Reshaping a minibinder for the ferric uptake regulation protein

The surface this binder covers is a mostly helical face of the ferric uptake regulation protein from Betaproteobacteria, where leucines lie among arginines and loops expose their backbone. The binder is a helical chain of 65 residues.

Target sequence: MRPAPMDARERDSRDPALSATGLRLTQPRLRILEIFRDSPVRHLSAEDVHRRALELGLDIGLPTVYRVLGQFEQARLLLRSQLEGLRAVYELNPGDHHDHLVCVRCGRVEEFADAQIEARQEAVARQRGFELQHHRLALFGLCADCARLPREGGPQD

Starting binder: SSRFFDSFSREQRRRLREMLISDLDEIKRRAGQMEGEERERFVGSPEYRREISLLKDLLDALRRR

Folding the sequences together gives this model.
């Protein structure tokens, strides 16, 4: 009555984020999302997440980590980035798109998000038949400190 | 118990809610594709009951904000 021996890949494919019947389990997957929330570093590779999950006792294999990260990326809870020649890294999607204000005099950069600007960008894309997927916006001008200084090359008192 | 959600933005909570609704719908769809004793074992299993209860509790918590 002994079950047949399983090969190493079958044993390693055990997935604590799935029930014995193959049902996706929410609690273990949310624990992975919690790793990003609590991480002191913003960008984590799948290997980083796997290491942290093992430290927390989740006992999740690396293939399972990839699958869960993909599910969170599909749900737009995480953003995935990959530079040429480097492994992919993931980060929490902050919820708001971060646009930039840039001071042309001193180089100060401030992040902002404005729901009305985003709504307008969506409307413009939709009106022209585009499905907007993302945008980048940078506004250039003078920060408050530089705006109080005399203009470059202008008259001086 | 639900302090987990307090650390997320309104948009992050909305996306999480959408994912949990999709998960709940998938479970119900899978059960609907089963017949007879198979379905009764599936919907009567402790794992099914715990997951449905957890999803409903999480969705209720997310509805408040």
């Amino acid at each position: 009555m002994r079950p047949a021996p399983m090969d190493a890949r079958e044993r390693d494919s055990r997935d604590p984020a799935l029930s014995a019947t193959g049902l996706r389990l929410t609690q273990p997957r949310l624990r992975i999302l919690e790793i990003f929330r609590d991480s002191p570093v913003r960008h984590l590779s799948a290997e980083d997440v796997h290491r942290r999950a093992l430290e927390l006792g989740l006992d999740i294999g690396l293939p399972t980590v990839y699958r869960v990260l993909g599910q969170f990326e599909q749900a737009r809870l995480l953003l995935r980035s990959q530079l040429e020649g480097l492994r992919a890294v993931y980060e929490l999607n902050p919820g708001d798109h971060h646009d930039h204000l840039v001071c042309v005099r001193c180089g100060r950069v401030e992040e902002f998000a404005d729901a009305q600007i985003e709504a307008r960008q969506e409307a413009v894309a939709r009106q022209r038949g585009f499905e907007l997927q993302h945008h980048r916006l940078a506004l250039f001008g003078l920060c408050a400190d530089c705006a109080r200084l005399p203009r470059e090359g202008g008259p001086q008192d | 118990s639900s302090r987990f959600f307090d650390s997320f933005s309104r948009e992050q909570r909305r996306r999480l809610r959408e994912m949990l609704i999709s998960d709940l719908d998938e479970i119900k769809r899978r059960a609907g594709q089963m017949e007879g004793e198979e379905r009764e074992r599936f919907v009567g299993s402790p794992e099914y009951r715990r997951e449905i209860s957890l999803l409903k509790d999480l969705l209720d918590a997310l509805r408040r904000r």

Every structure and effect described here comes from a computer model of the interface, and nothing is measured. Each round makes substitutions in the binder and compares the result with the parent, the best design so far. The parent carries forward unless a variant replaces it. Substitutions come in groups, so any reason offered is an inference.

Round 1. With E11R+E26T+R30P+Y48F, is binding to the target tightened or loosened? In the first helix, binder E11 touches target G95, binder E26 has no steady partner, and binder R30 hydrogen-bonds to the backbone of target T21 and G22. Binder Y48, in the third helix, grazes target L23. Prediction: Greatly loosened, by the look of it. The model cannot place the variant reliably. Proline is a natural suspect, since it removes those hydrogen bonds and tends to break helices.

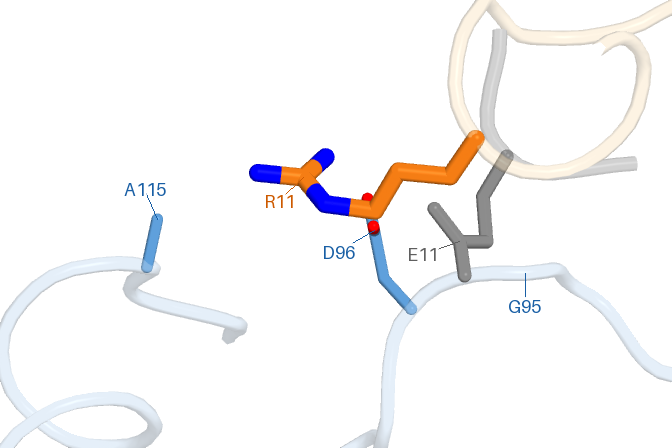
E11R laid onto the parent's pose near target G95 and D96, with the old side chain gray, the new one orange and target residues blue. In every panel, a dashed line is a polar contact in that particular model; the discussion ignores those that don't recur across predictions.

Round 2. Does Q12L+R15K+D23A+L55F hurt binding? Binder Q12 hydrogen-bonds to the backbone of target N93, and binder R15 lies against target R76 and L77. Binder D23 forms salt bridges with target R24 and R29, while binder L55 meets target T26. Prediction: Yes, it hurts badly. No dependable complex emerges, perhaps because leucine and alanine give up polar links at two separate places.

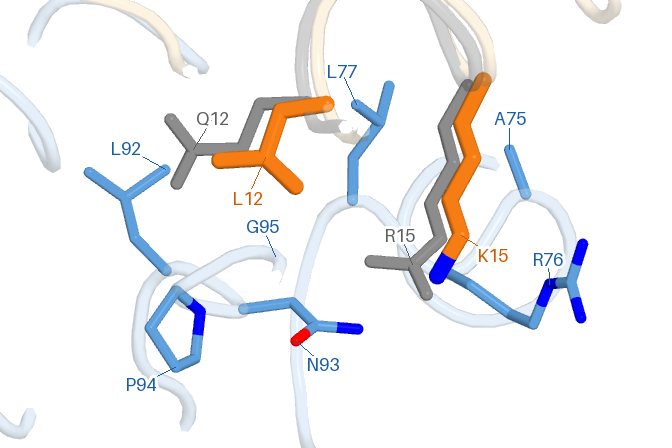
R15K and Q12L laid onto the parent's pose beside target R76, L77 and N93.

Round 3. Does R3I+M19L+E47D+E51K help or hurt? Binder R3 brushes target R37, and binder M19 rests on target F72, A75 and L77. In the third helix, binder E47 touches target S19 and binder E51 hydrogen-bonds to target T26. Prediction: Hurts, severely. The binder's position becomes uncertain. Lysine at 51 may be unwelcome, as it brings positive charge toward the loop carrying target R24.

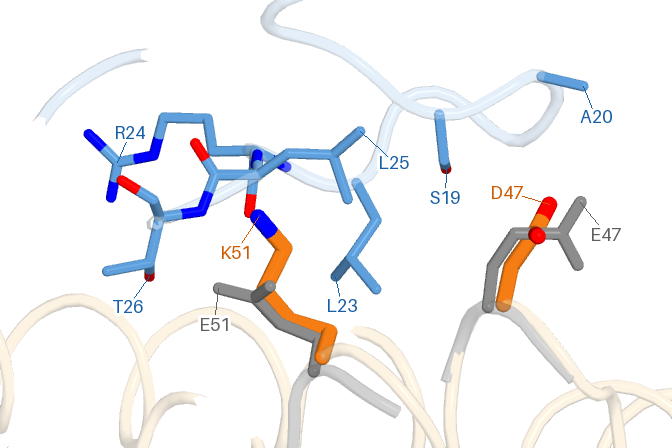
E51K and E47D laid onto the parent's pose near target S19, R24 and T26.

Round 4. Will M19Y+E47R+E51V+L54F let the binder engage the target more strongly? The same M19, E47 and E51 contacts are at stake, along with binder L54 against target Q27. Prediction: No, far less strongly. The model finds no convincing arrangement. Tyrosine may crowd the hydrophobic patch around target F72, and arginine adds positive charge near an already basic surface.

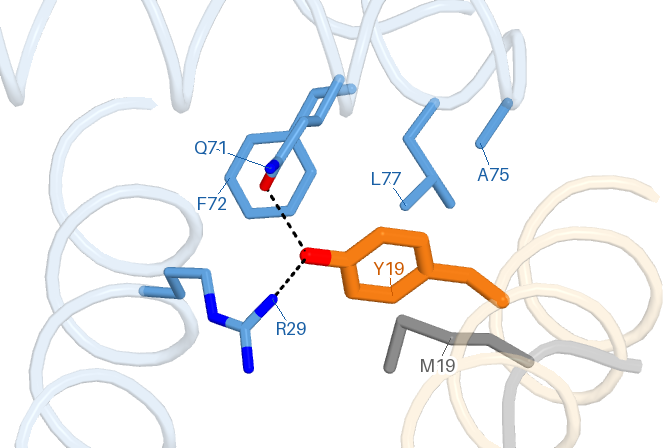
M19Y among target F72, A75 and L77.

Round 5. How does F8L+R15K+R30A+E51D affect recognition of the target? Binder F8, in the opening loop, lies across target L33, R37 and L92. Binder R15 neighbours target R76, while binder R30 and E51 hydrogen-bond to the target's backbone. Prediction: Recognition suffers greatly. No docking can be trusted. A smaller residue at 8 and the shortening of two hydrogen-bonding side chains may weaken several footholds at once.

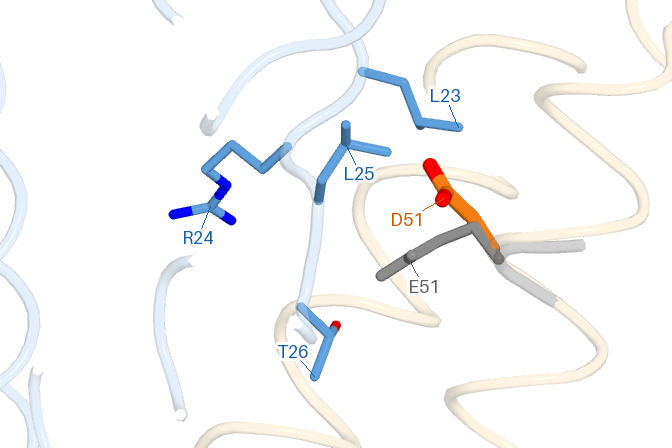
E51D laid onto the parent's pose along target L23 to T26.

Round 6. What does F4T+F8A+E11K+Q12L do to affinity? Binder F4 covers target L30, L33 and E34, with binder F8 alongside. Binder E11 and Q12 meet the target loop from N93 to G95. Prediction: Lowers it sharply. The binder has no settled position, plausibly because losing both aromatic rings leaves the target's leucines uncovered.

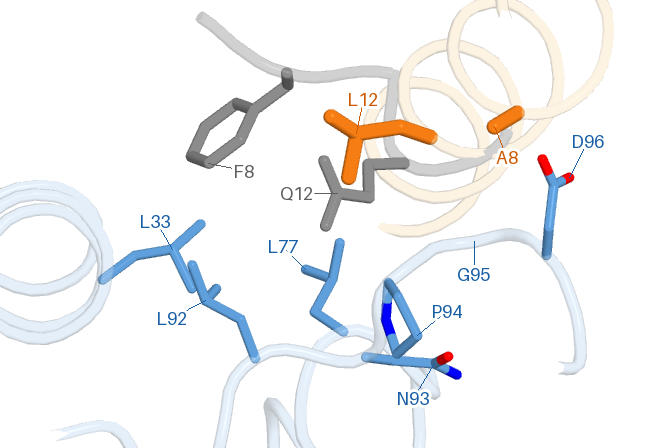
Q12L and F8A laid onto the parent's pose near target L33, L92 and N93.

Round 7. With E11Y+R15L+R50E, is binding tightened or loosened? Binder E11 touches target G95, binder R15 sits against target L77 and the like-charged R76, and binder R50 has no steady partner. Prediction: Tightened, by the look of it, and this variant becomes the parent. Binder Y11 and L15 keep the same neighbours, E50 stays free, and F4 loses touch with target L33. Leucine at 15 probably relieves repulsion from target R76 while suiting L77, though its share cannot be separated from the others.

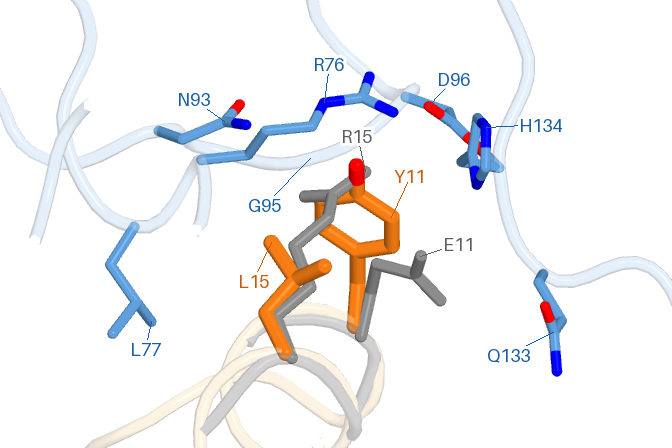
R15L and E11Y near target R76, L77 and G95, with the old binder laid onto the new pose.

Round 8. Does L16I+M19I+D23S hurt binding? Along the first helix, binder L16 touches target L77, binder M19 covers target F72, A75 and L77, and binder D23 pairs with target R24 and R29. Prediction: No, it helps, giving a new parent. Binder I16 also reaches target L33, I19 keeps its patch, and S23 hydrogen-bonds to target R29. Binder E47 takes over the salt bridge to target R24, while binder R30 loses its bonds to target T21 and G22. The isoleucines may fit more snugly, with the acid's job passing to another residue.

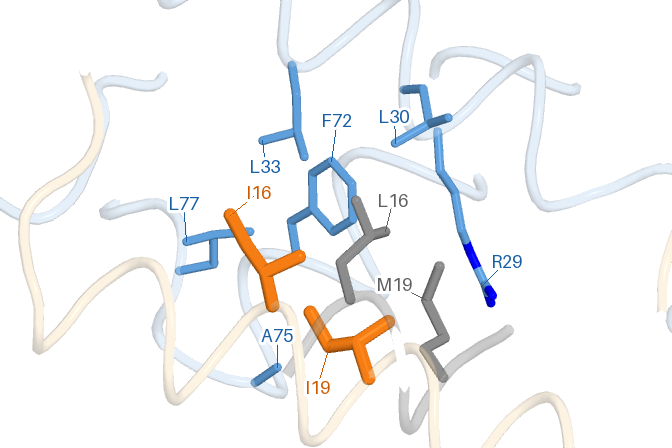
M19I and L16I against target L33, F72, A75 and L77.

Round 9. Does F8D+L20E+E51D help or hurt? Binder F8 covers target L33, R37 and L92, and binder L20 skims target T26. Binder E51 now hydrogen-bonds to the backbone of target R24, L25 and T26. Prediction: Hurts, by a wide margin. The model cannot settle on a complex. Acids at 8 and 20 probably sit poorly near hydrophobic surface, and aspartate at 51 may fall short of the loop.

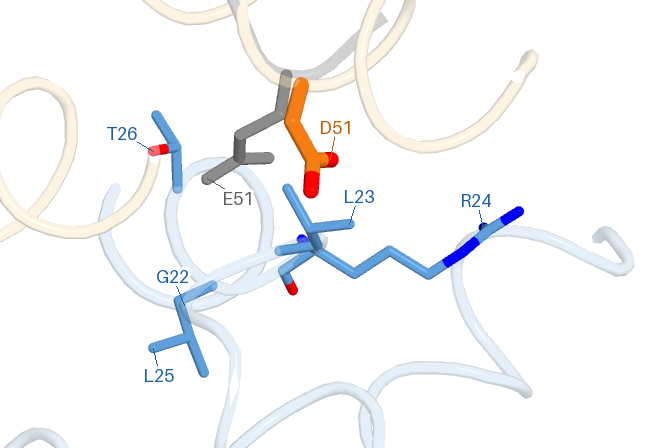
E51D laid onto the parent's pose beside target R24, L25 and T26.

Round 10. Will S9Y+R10N+E18S let the binder engage more strongly? Binder S9 grazes target P94, binder R10 lightly meets target E118, A119 and E122, and binder E18 has no steady partner. Prediction: No, much less strongly. The placement becomes unreliable, which such faint contacts do not explain.

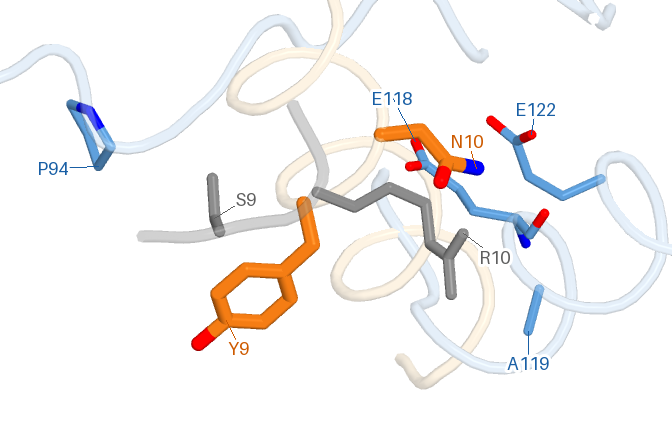
S9Y and R10N laid onto the parent's pose near target P94, E118 and E122.

Round 11. How does L20F+E47D+S53G+L58S affect recognition? Binder L20 only skims target T26, and binder E47 pairs with target R24. Binder S53 is free, and binder L58 rests on target L30. Prediction: Recognition improves, and these substitutions are carried forward. Binder F20 spreads over target T26, R29 and L30, while D47 keeps the salt bridge and adds target L18 and L23. Binder G53 stays free and S58 hardly reaches target L30, but binder F5 now meets that leucine. The two rings may more than replace the lost packing.

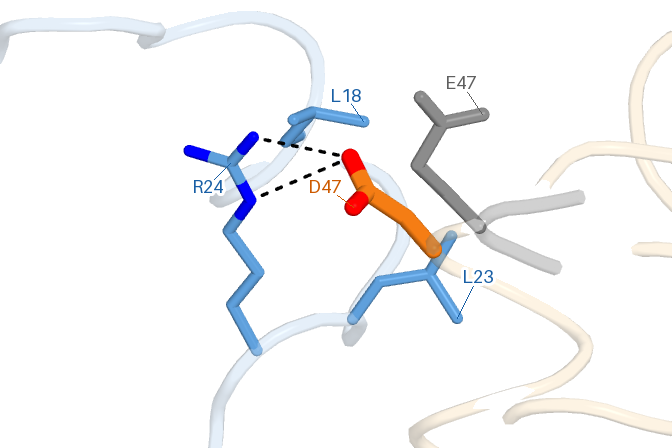
E47D beside target L18, L23 and R24.

Round 12. What does F4I+R30K+E51M+S58T do to affinity? Binder F4 spans target L30, L33, E34 and R37, and binder R30 bonds to the backbone of target A20. Binder E51 holds the target's R24 to T26 backbone, and binder S58 grazes target L30. Prediction: Lowers it. The binder shifts, with I4 leaving both leucines and K30 and M51 losing the hydrogen bonds, while T58 changes little. These losses probably add up.

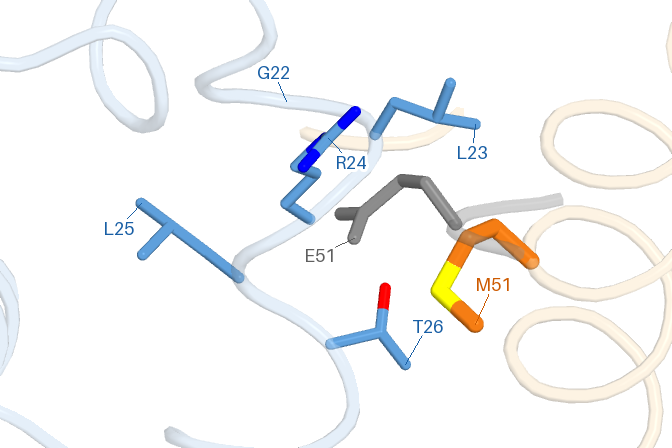
E51M beside target L23, R24 and T26.

Round 13. With Q12E+E51A+S58L, is binding tightened or loosened? Binder Q12 touches target L77 and bonds to the backbone of N93. Binder E51 grips the target's R24 to T26 stretch, and binder S58 is near target L30. Prediction: Much loosened, it seems. No reliable complex forms in the model. Glutamate cannot donate a hydrogen bond as glutamine does, and alanine offers no polar group, so both ends of the interface may slacken together.

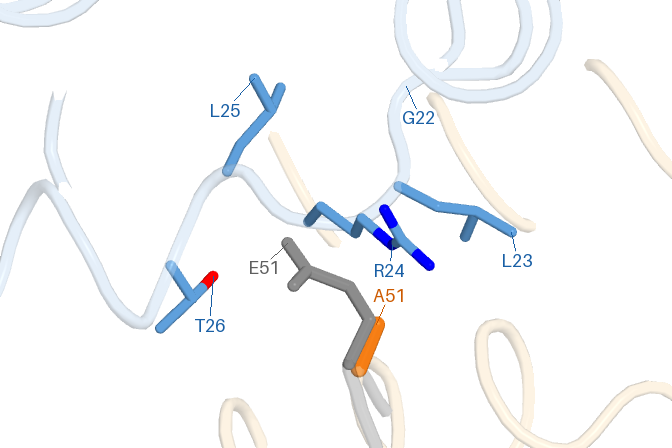
E51A laid onto the parent's pose along target L23 to T26.

Round 14. Does R10E+Q12W+L15H+R30N hurt binding? Binder R10 brushes target A115, and binder Q12 bonds to target N93. Binder L15 lies against target R76 and L77, and binder R30 meets target A20 and T21. Prediction: Yes, it hurts greatly. Binder W12 adds target L33 and L92 while still bonding to N93, and N30 bonds to target A20 and T21. However, binder H15 loses target R76, F8 loses target L92, and F4 loses its backbone bond to target R37. Tryptophan may crowd the opening loop, but the contacts hardly explain so large a fall.

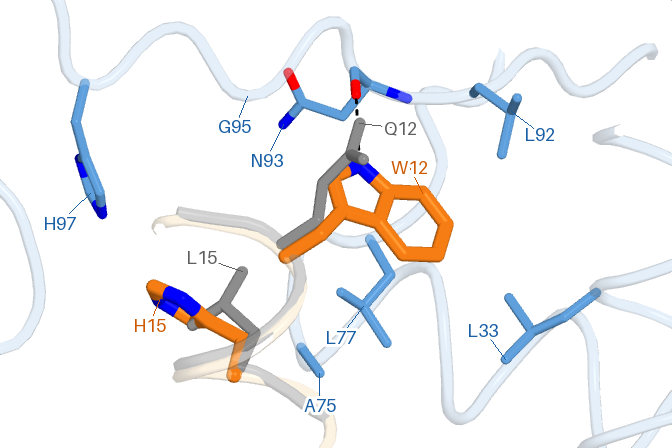
Q12W and L15H near target L33, L77, L92 and N93.

Round 15. Does F5L+R10L+F20Y+E50A help or hurt? Binder F5 touches target L30, and binder F20 covers target T26, R29 and L30. Binder R10 and E50 only graze target A115 and Q27, respectively. Prediction: Hurts, heavily. The binder moves, L5, L10 and A50 have no steady partners, and Y20 keeps only target L30. Binder F4 also loses target E34 and its bond to R37. A smaller residue at 5 and a hydroxyl at 20 may disturb the aromatic packing.

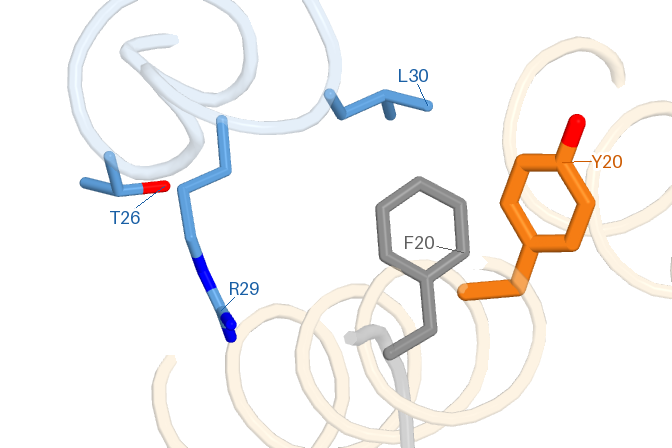
F20Y beside target T26, R29 and L30.

Round 16. Will I16E+L54H+L55A let the binder engage more strongly? Binder I16 sits against target L33 and L77, while binder L54 and L55 cover target T26, with L54 also reaching Q27. Prediction: No, far less strongly. The model loses any clear placement. Burying an acid between two target leucines is a likely cost, and the third helix gives up hydrophobic surface too.

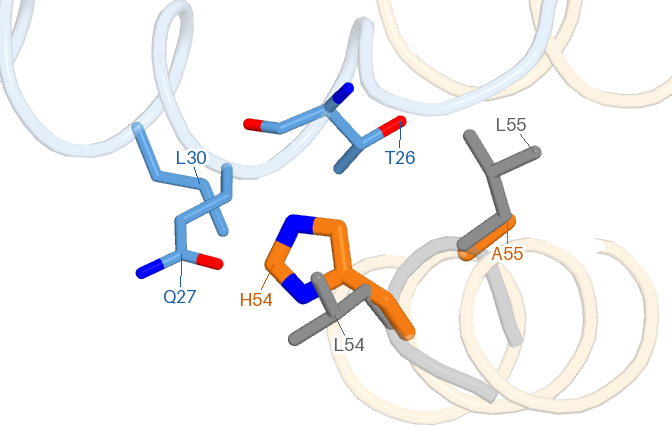
L54H and L55A laid onto the parent's pose near target T26, Q27 and L30.

Round 17. How does L15M+D47N+L54F affect recognition? Binder L15 touches target R76 and L77, binder D47 meets target L18 and L23 and pairs with R24, and binder L54 covers target T26 and Q27. Prediction: Recognition suffers. The binder shifts, M15 keeps only target L77, and F54 retains its neighbours. Binder N47 touches just target R24, with no salt bridge. That loss may outweigh new hydrogen bonds from binder Y11 to target R76 and N93.

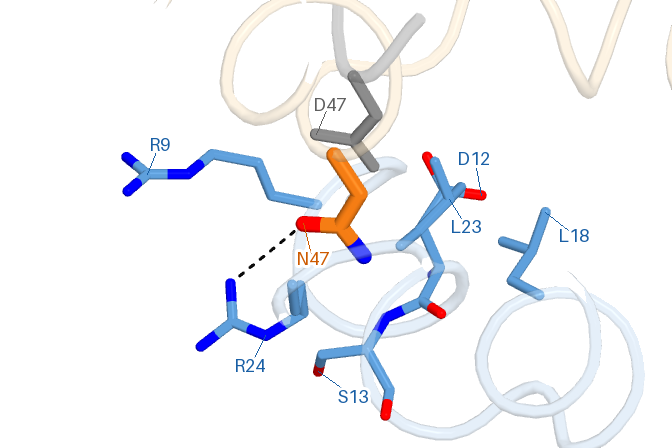
D47N near target L18, L23 and R24.

Round 18. What does F42Y+E51A+L55H do to affinity? Binder F42, in the second helix, lies on target T21 and L23. Binder E51 hydrogen-bonds along target R24 to T26, and binder L55 touches target T26. Prediction: Nothing meaningful; affinity holds steady and the parent stays. Binder Y42 keeps its contacts and A51 loses the hydrogen bonds, but H55 makes one to target T26, and binder D47 gains a salt bridge to target R14. These gains may compensate, so glutamate at 51 appears replaceable in some company.

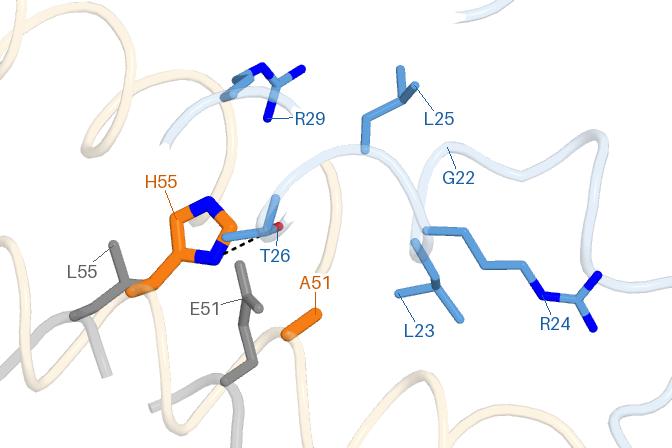
E51A and L55H near target R24, L25 and T26.

The best design comes from round 11 and carries E11Y+R15L+R50E, L16I+M19I+D23S and L20F+E47D+S53G+L58S. It is predicted to bind far better than the start, with a confidently modelled interface.

Final binder: SSRFFDSFSRYQRRLIREIFISSLDEIKRRAGQMEGEERERFVGSPDYREEIGLLKDSLDALRRR

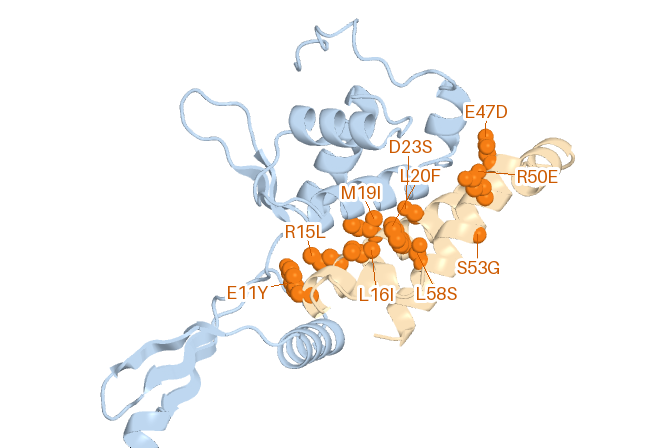
The final complex, with the target pale blue, the binder pale orange and side chains that differ from the start as orange spheres.

So what does this target want? The predictions favor hydrophobic cover for its leucines: phenylalanines at binder positions 4, 5, 8 and 20 around target L30, L33 and L92, and leucine or isoleucine at 15, 16 and 19 around target L77. Binder I27, F42 and Y48 cover target L23, and binder L54 and L55 rest on target T26.

Around that packing, they favor well-placed polar groups: glutamine at binder 12 for the backbone of target N93, serine at 23 for target R29, arginine at 30 for the backbone of target A20, and an acid at 47 for target R24. Glutamate at 51 suits the backbone of target R24 to T26, although other contacts may stand in for it.

With the caution that no substitution is tested alone, the predictions argue against shrinking the aromatic rings, putting acids on the hydrophobic face, placing proline in the first helix, and pointing positive charge at the target's arginines.